# Mutating a minibinder against a bacterial MarR family regulator

The starting design is a 63-residue minibinder with three helices and an extended N-terminal loop, which lies along its target, a bacterial MarR family transcriptional regulator. All structures and binding effects here are computed, with nothing measured experimentally.

Target sequence: MNLRPMEVRDNTAVAQLIRTSLEEFGLDKPGTVYFDSHLDHLADYYQHQERAAYFVLEDEGQLVGCGGFAPVSDKIAELQKLYVTKNSRGKGYSSRLIKRIFQEARLAGYEQLYLETSTELVTAVAIYQHYGFTALQQPLSNAAGHPAMNIWMIKSLSSDE

Starting binder: QNIMSIESLSEEELRVVGNFLLGQPEITPEIKKEARELYDKLSSDPEYKEIFAEILERLKKII

Backbone model:
């Protein structure tokens, strides 16, 4: 497995992975990432944003996952656009990406990592709790919230995880 | 938006999800849906069917 920062050459494969993932969950609709204007140019998007980063995971030369972070405030980053392919056996792709995002966000000087998700994504909630996220009663005041998201979670990055 | 399916999870993570679903105080429609999906995933693989036998028995009671 090779986990690395996203490059411009990855734009097409990353966009395809995200679109395929959204289609499989029935989220290929207006108002989702599927129609995001930057979706085909994510490498440039993250490269031009200060204190942001996006990563790709390859297994045997195939893109199998992607994800990253961007600032919410000076000490808080948001975990963004985490997508992982299906596989017939649990190879820990999500774990590798999530742990790298924690490490890189901490090295970038953030103290907390924030995310938004939905009650309909119970598996994601369970996994985020496993990695030390806890639920908030409301979104962060400075975060650009999506109206459809109804679960907000936060994690301290001071742990060794 | 962040999307994570049970089909992307490690053996340890699958156990975490199973214990989470089985530990919920109430079985909502969302929990029942996820429990059925997990049940189908684990029961369709002969190796997982053996490894997760206890979790499968408990999931069967709520789906």
């Amino acid at each position: 497995m090779n986990l690395r920062p996203m490059e411009v050459r990855d734009n097409t494969a990353v966009a395809q992975l995200i679109r395929t993932s959204l289609e499989e969950f029935g989220l290929d609709k207006p108002g989702t990432v599927y129609f995001d204007s930057h979706l085909d140019h994510l490498a440039d998007y993250y490269q031009h944003q200060e204190r942001a980063a996006y990563f790709v995971l390859e297994d045997e030369g195939q893109l199998v996952g992607c994800g990253g972070f961007a600032p919410v405030s000076d000490k808080i980053a948001e975990l963004q656009k985490l997508y992982v392919t299906k596989n017939s056996r649990g190879k820990g792709y999500s774990s590798r990406l999530i742990k790298r995002i924690f490490q890189e966000a901490r090295l970038a000087g953030y103290e907390q990592l924030y995310l938004e998700t939905s009650t309909e994504l119970v598996t994601a909630v369970a996994i985020y709790q496993h990695y030390g996220f806890t639920a908030l009663q409301q979104p962060l005041s400075n975060a650009a919230g999506h109206p459809a998201m109804n679960i907000w979670m936060i994690k301290s990055l001071s742990s060794d995880e | 938006q962040n999307i994570m399916s049970i089909e992307s999870l490690s053996e340890e993570e699958l156990r975490v999800v199973g214990n989470f679903l089985l530990g919920q105080p109430e079985i909502t429609p969302e929990i029942k849906k996820e429990a059925r999906e997990l049940y189908d995933k684990l029961s369709s693989d002969p190796e997982y069917k053996e490894i997760f036998a206890e979790i499968l028995e408990r999931l069967k009671k709520i789906i």

In the binder's loop, Ile3 rests against target Leu22, Phe25 and Tyr83, while Met4 reaches target Ile127 and Tyr128. The first helix sets Glu13, Val16, Val17 and Phe20 along the target surface from Val122 to Tyr131. Glu34, on the second helix, hydrogen-bonds to target Thr123. This design serves as the first lead, and all mutations are in the binder.

## Glu13Asp/Phe20Met

This mutant is predicted to bind more loosely than the start. Glu13 originally hydrogen-bonds to target Ser94 and Tyr131, and Phe20 covers target Val122 and Ala126. Shortening the acid and removing the ring could weaken both patches, but the mutant cannot be placed reliably enough to tell.

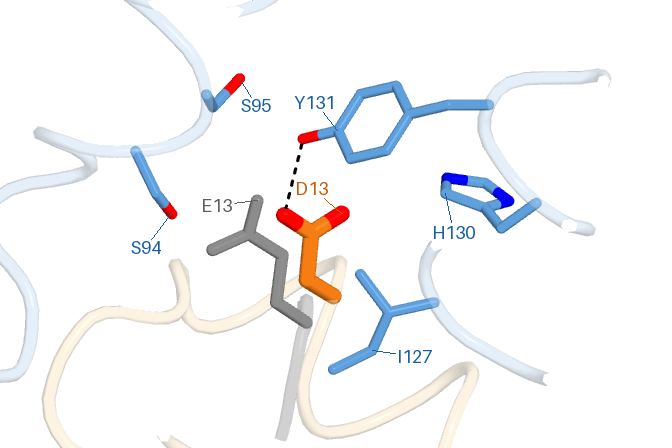
Glu13Asp near target Ser94 and Tyr131, with the old side chain gray, the new one orange and target residues blue. In every panel, a dashed line is a polar contact in that particular model; the text follows the consensus of the predictions, so the two can differ.

## Asn2His/Asp45Lys

Predicted affinity stays about level, and the lead is unchanged. His2 trades asparagine's hydrogen bonds to the backbone of target Lys81 and Leu82 for one to target Tyr128, possibly an even exchange. Neither residue at binder position 45 makes steady contact.

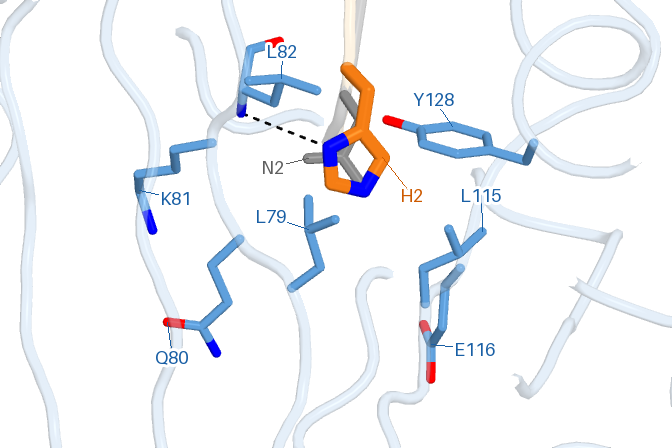
Asn2His beside target Lys81, Leu82 and Tyr128.

## Glu7Asp/Phe20Val

Adding this pair is expected to make binding far weaker. In the lead, Glu7 lies against target Lys86 and Phe20 against target Val122 and Ala126. Both replacements have less reach, but without a dependable bound structure the cause stays open.

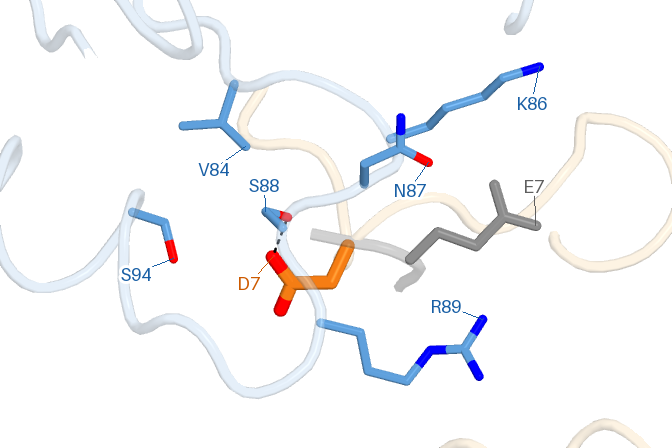
Glu7Asp with target Lys86, Asn87 and Ser88.

## Ser10Asp/Gly23Ser

This mutant is predicted to bind more tightly and becomes the current lead. Binder position 10 only grazes the region around target Gly92 before and after, and position 23 has no steady contact. Elsewhere, binder Ser8 gains a backbone hydrogen bond to target Ser88 and binder Glu12 meets target His130, while binder Glu34 loses its bond to target Thr123. The benefit may be indirect.

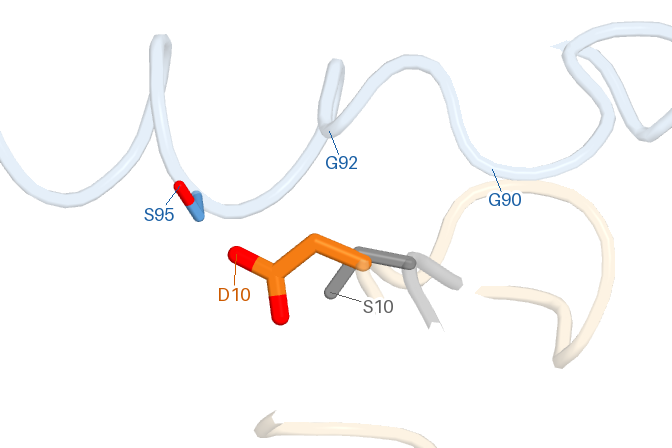
Ser10Asp near target Gly90, Gly92 and Ser95.

## Phe20Tyr

Computed affinity is essentially flat, so the mutation is not kept. Either ring covers target Val122 and Ala126, suggesting that the added hydroxyl contributes little.

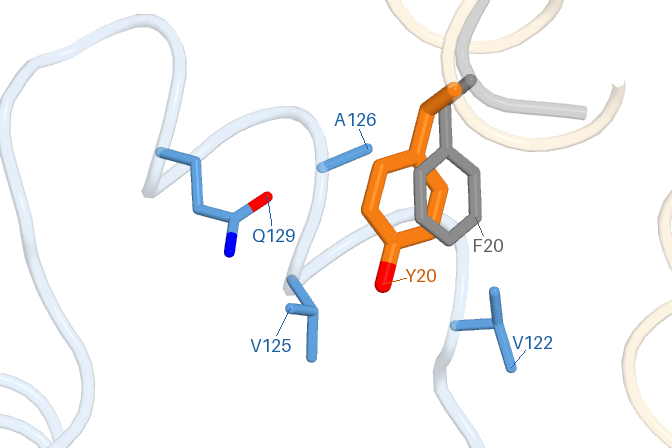
Phe20Tyr beside target Val122 and Ala126.

## Gln1Ile/Phe20Tyr

Together these mutations are expected to tighten binding, and both enter the current lead. Ile1 gives up glutamine's hydrogen bond to the target Val33 backbone but reaches the nonpolar target Leu22. Tyr20 keeps the same partners as phenylalanine. Since tyrosine alone is neutral, the gain probably comes from Ile1 or the combination.

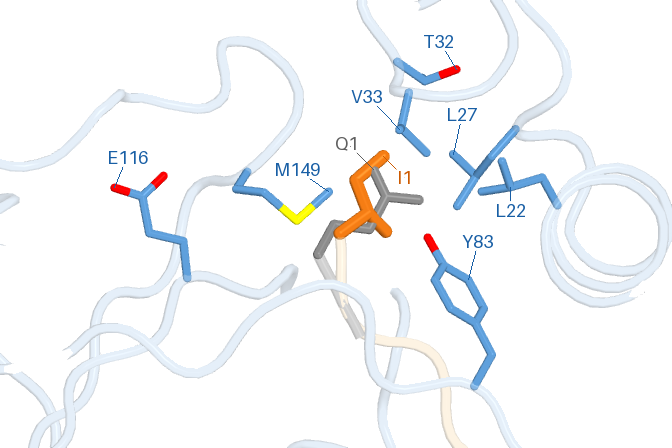
Gln1Ile among target Leu22, Thr32, Val33 and Met149.

## Ile3Ser/Ser8Gly

Modelled binding is looser than for the current lead. Ser3 retains the backbone bond to target Leu82 but loses target Leu22 and Leu27. Gly8 exchanges contact with target Val84 for a backbone bond to target Ser94. A small polar residue may suit the greasy site around position 3 poorly, though glycine's flexibility could also cost something.

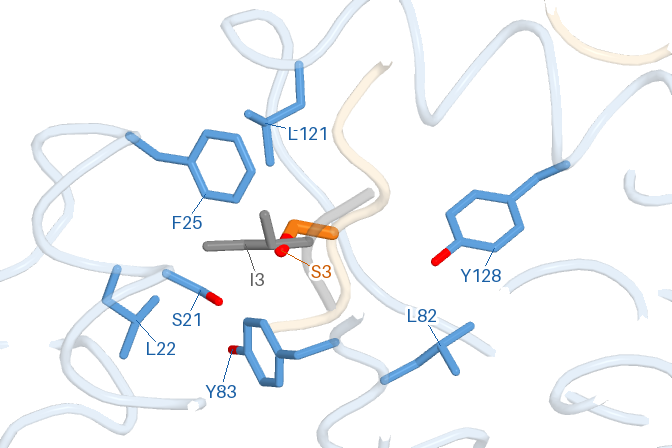
Ile3Ser among target Leu22, Phe25 and Tyr83.

## Ile3Val

Predicted affinity is about the same, and Ile3 stays. Valine loses target Leu22, Leu27 and the backbone bond to Leu82, while keeping target Phe25 and Tyr83 and adding Leu121. Branched, nonpolar character may matter more here than any particular leucine contact.

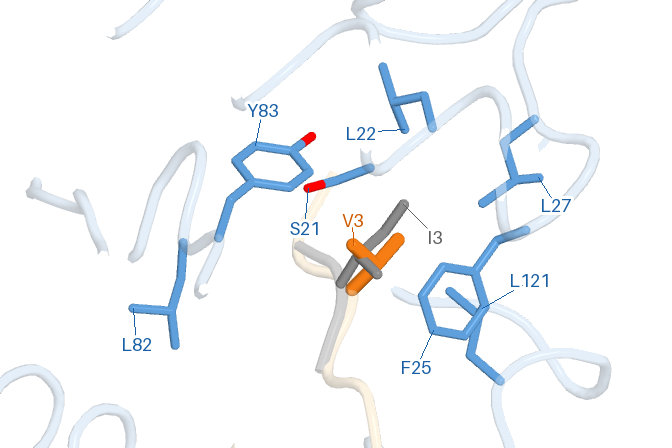
Ile3Val with target Phe25, Tyr83 and Leu121.

## Glu13Met

This mutation is expected to weaken binding. Methionine touches target Ile127 and His130 but cannot reproduce glutamate's hydrogen bonds to target Ser94 and Tyr131. As a lone mutation, it gives good reason to think those polar contacts matter.

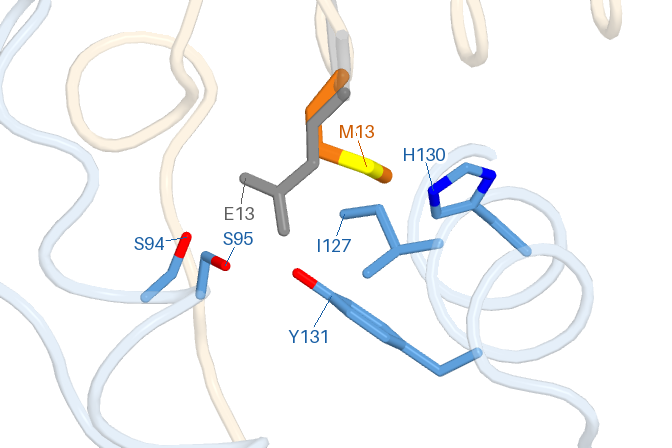
Glu13Met beside target Ser94, Ile127, His130 and Tyr131.

## Asp10Thr/Glu34His

The pair is predicted to bind less tightly than the current lead. Thr10 has less contact with target Gly92 than aspartate does. His34 stays against target Val122 but hydrogen-bonds to the target Glu120 backbone instead of Thr123. Either change could be responsible.

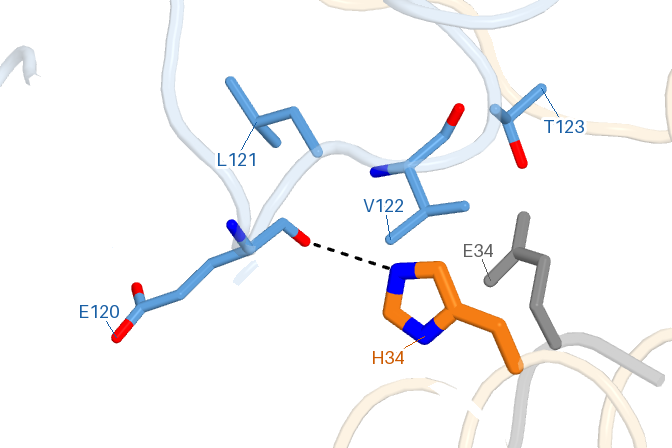
Glu34His near target Glu120, Val122 and Thr123.

## Tyr20Val/Tyr48Gln

Computed affinity goes down. Val20 keeps target Ala126 but no longer spans to Val122, and Gln48 loses tyrosine's faint contact with target Arg89 and Gly90. Losing the broad ring at position 20 is a plausible cause, though it is not isolated.

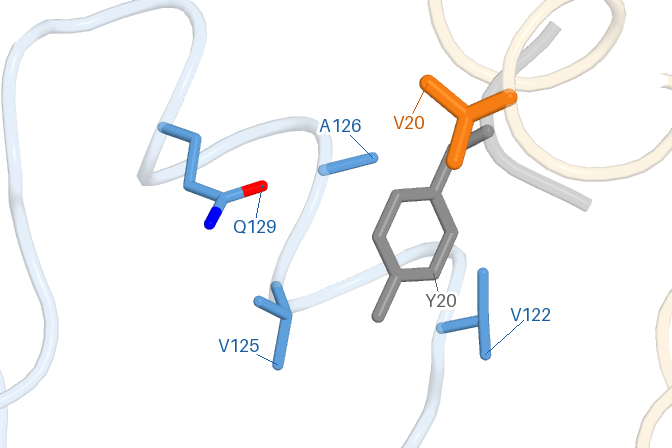
Tyr20Val facing target Val122 and Ala126.

## Ile1Gln/Glu30Ala/Asp45Glu/Ile51Ala

Adding this set is expected to strengthen binding, and the mutant becomes the current lead. Gln1 recovers its bond to the target Val33 backbone, and Ala30 removes a negative charge beside target Glu120. Glu45 loses aspartate's salt bridge to target Arg89, while position 51 remains off the interface. Relief of charge repulsion may contribute, but no single mutation can take the credit.

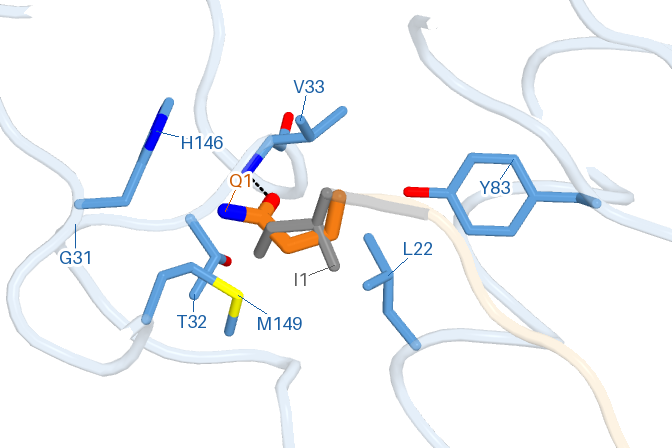
Ile1Gln among target Thr32, Val33 and Met149.

## Ile3Gln/Tyr20Phe

This mutant is modelled as a looser binder. Gln3 loses target Ser21 and Leu22 and brings a polar amide beside target Phe25, Tyr83 and Leu121. Phe20 preserves the ring contacts, and the two rings were equivalent earlier, so position 3 is the likelier cause.

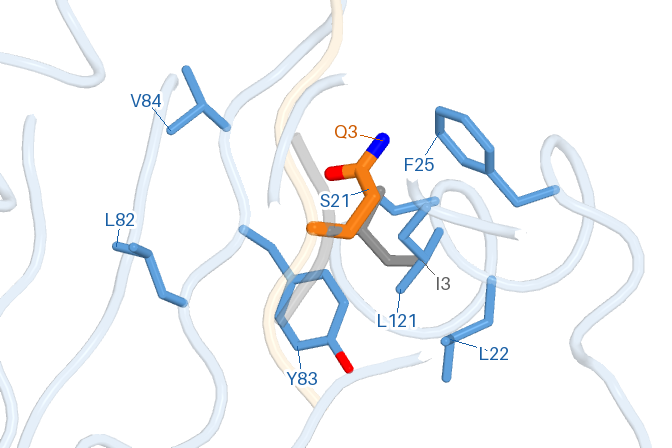
Ile3Gln with target Leu22, Phe25, Tyr83 and Leu121.

## Val16Leu/Ala30Lys

Predicted affinity falls sharply. Leu16 touches target His130 as valine does, and Lys30 adds contact with target Thr119 and a salt bridge to target Glu120. These apparently favorable contacts do not explain the loss.

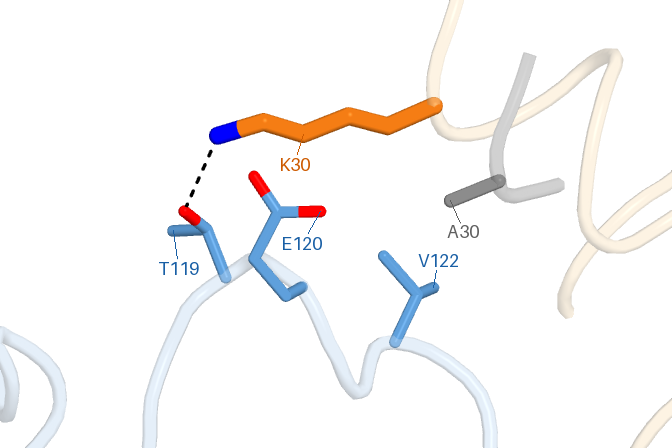
Ala30Lys near target Thr119 and Glu120.

## Asp10Ser/Tyr20Phe/Ala30Glu/Lys60Glu

These mutations are expected to make binding much weaker. Ser10 remains peripheral, Phe20 keeps the ring contacts, and position 60 stays off the interface. Glu30 loses alanine's contact with target Glu120, perhaps through repulsion, although its share of the loss is unknown.

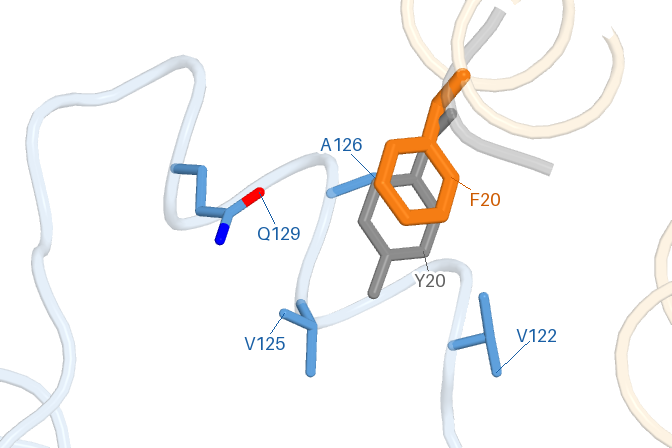
Tyr20Phe beside target Val122 and Ala126.

## Lys41Tyr

The mutant is predicted to bind more tightly and becomes the current lead. Lys41 has no steady target contact, whereas tyrosine just brushes target Arg89. Removing a positive charge near that arginine may help, but so light a contact leaves the reason uncertain.

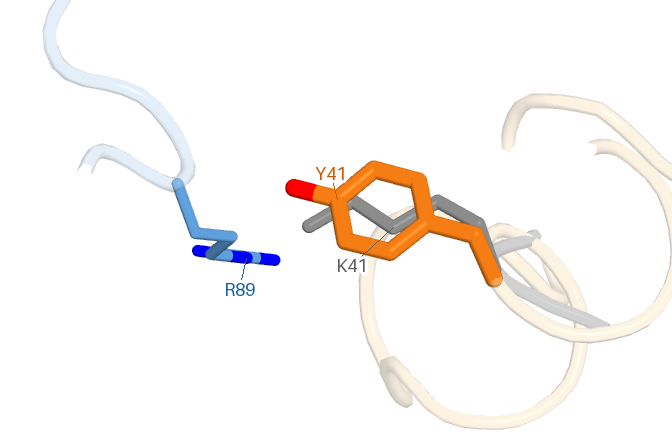
Lys41Tyr near target Arg89.

## Ile3Met/Ser5Asn/Val17Ala/Glu34Arg

Computed affinity drops steeply. Met3 leaves target Leu22, Phe25 and Tyr83 for target Leu82, Ser94 and Ile98. Asn5 also leaves target Phe25, bonding to the backbone of target Val84 and Thr85. Ala17 shifts from target Ile127 to Thr123, and Arg34 loses the hydrogen bond to target Thr123. The rearranged loop is one of several possible causes.

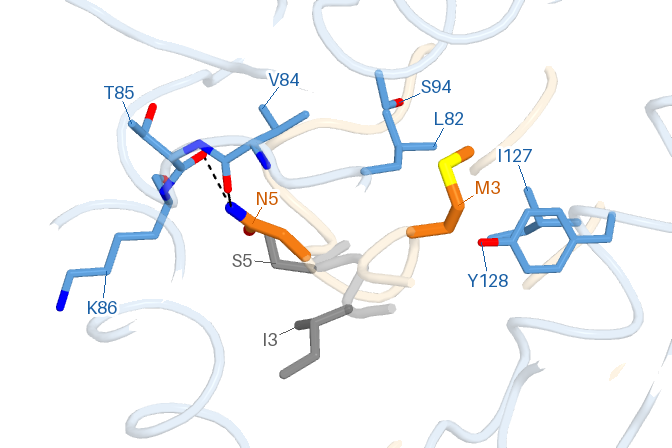
Ile3Met/Ser5Asn near target Leu82, Val84, Thr85 and Ser94, with the old binder overlaid on the new pose.

## Glu7Asp/Tyr20Phe/Glu45Asp/Tyr48Leu

Adding this set is expected to weaken binding greatly. Asp7 keeps target Lys86 and adds bonds to the neighboring target backbone, while Phe20 retains the ring contacts. Asp45 gains a salt bridge to target Arg89, which Leu48 also touches. Binder Ser8 loses its backbone bond to target Ser94, but the contacts offer no clear account of so large a decline.

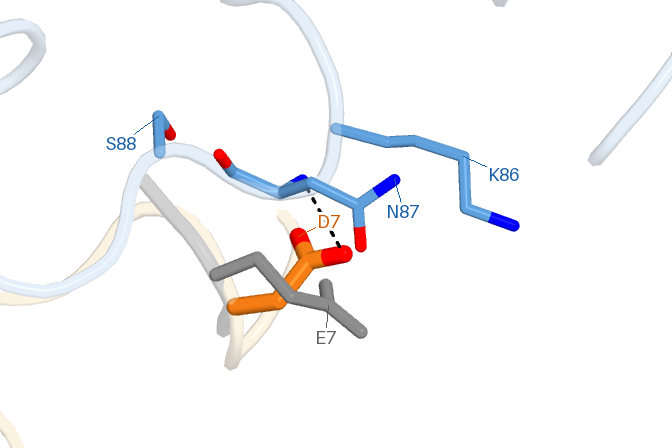
Glu7Asp beside target Lys86, Asn87 and Ser88.

## Ala30Glu/Tyr48Glu

Predicted binding is far looser than for the current lead. Glu48 forms a salt bridge to target Arg89, where tyrosine only skims target Gly90. Glu30, like alanine, makes little contact, but returns an acid to the neighborhood of target Glu120. Repulsion may contribute, as may the lost bond between binder Asn2 and the target Leu79 backbone.

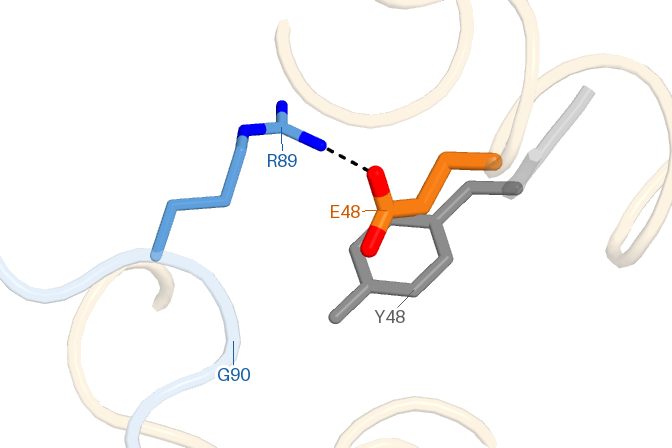
Tyr48Glu near target Arg89 and Gly90.

## The final design and what the target wants

The best design is the lead established by Lys41Tyr, predicted to bind far better than the start through a confidently modelled interface. It carries Ser10Asp/Phe20Tyr/Gly23Ser/Glu30Ala/Lys41Tyr/Asp45Glu/Ile51Ala.

Final binder: QNIMSIESLDEEELRVVGNYLLSQPEITPAIKKEARELYDYLSSEPEYKEAFAEILERLKKII

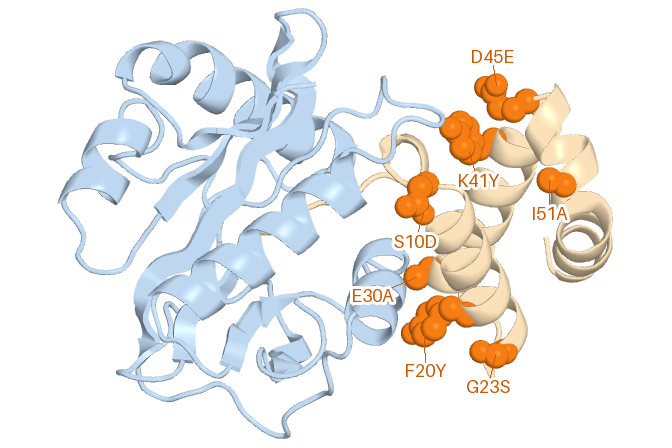
The final complex, with the target pale blue, the binder pale orange and side chains that differ from the start as orange spheres.

The predictions favor keeping the N-terminal loop and first helix as the core of the interface. Binder position 3 suits a branched hydrophobe, isoleucine or valine, against target Phe25 and Tyr83. Position 1 accommodates glutamine or isoleucine, and position 2 a hydrogen-bonding residue. Met4, never varied, lies against target Ile127 and Tyr128.

On the helices, the models favor Glu13 bonding to target Tyr131 and, on less direct evidence, an aromatic ring at position 20 over target Val122 and Ala126, with Glu34 bonding to target Thr123. At the binder's rim they prefer Tyr41 and, tentatively, Asp10 and a small, neutral Ala30.

The predictions argue against methionine at position 13. Combined mutations also caution against polar residues at 3, aspartate at 7, losing the ring at 20 and either charge at 30. A new salt bridge at the rim is not enough to recommend a mutant, since several that gain one are predicted to bind far more weakly.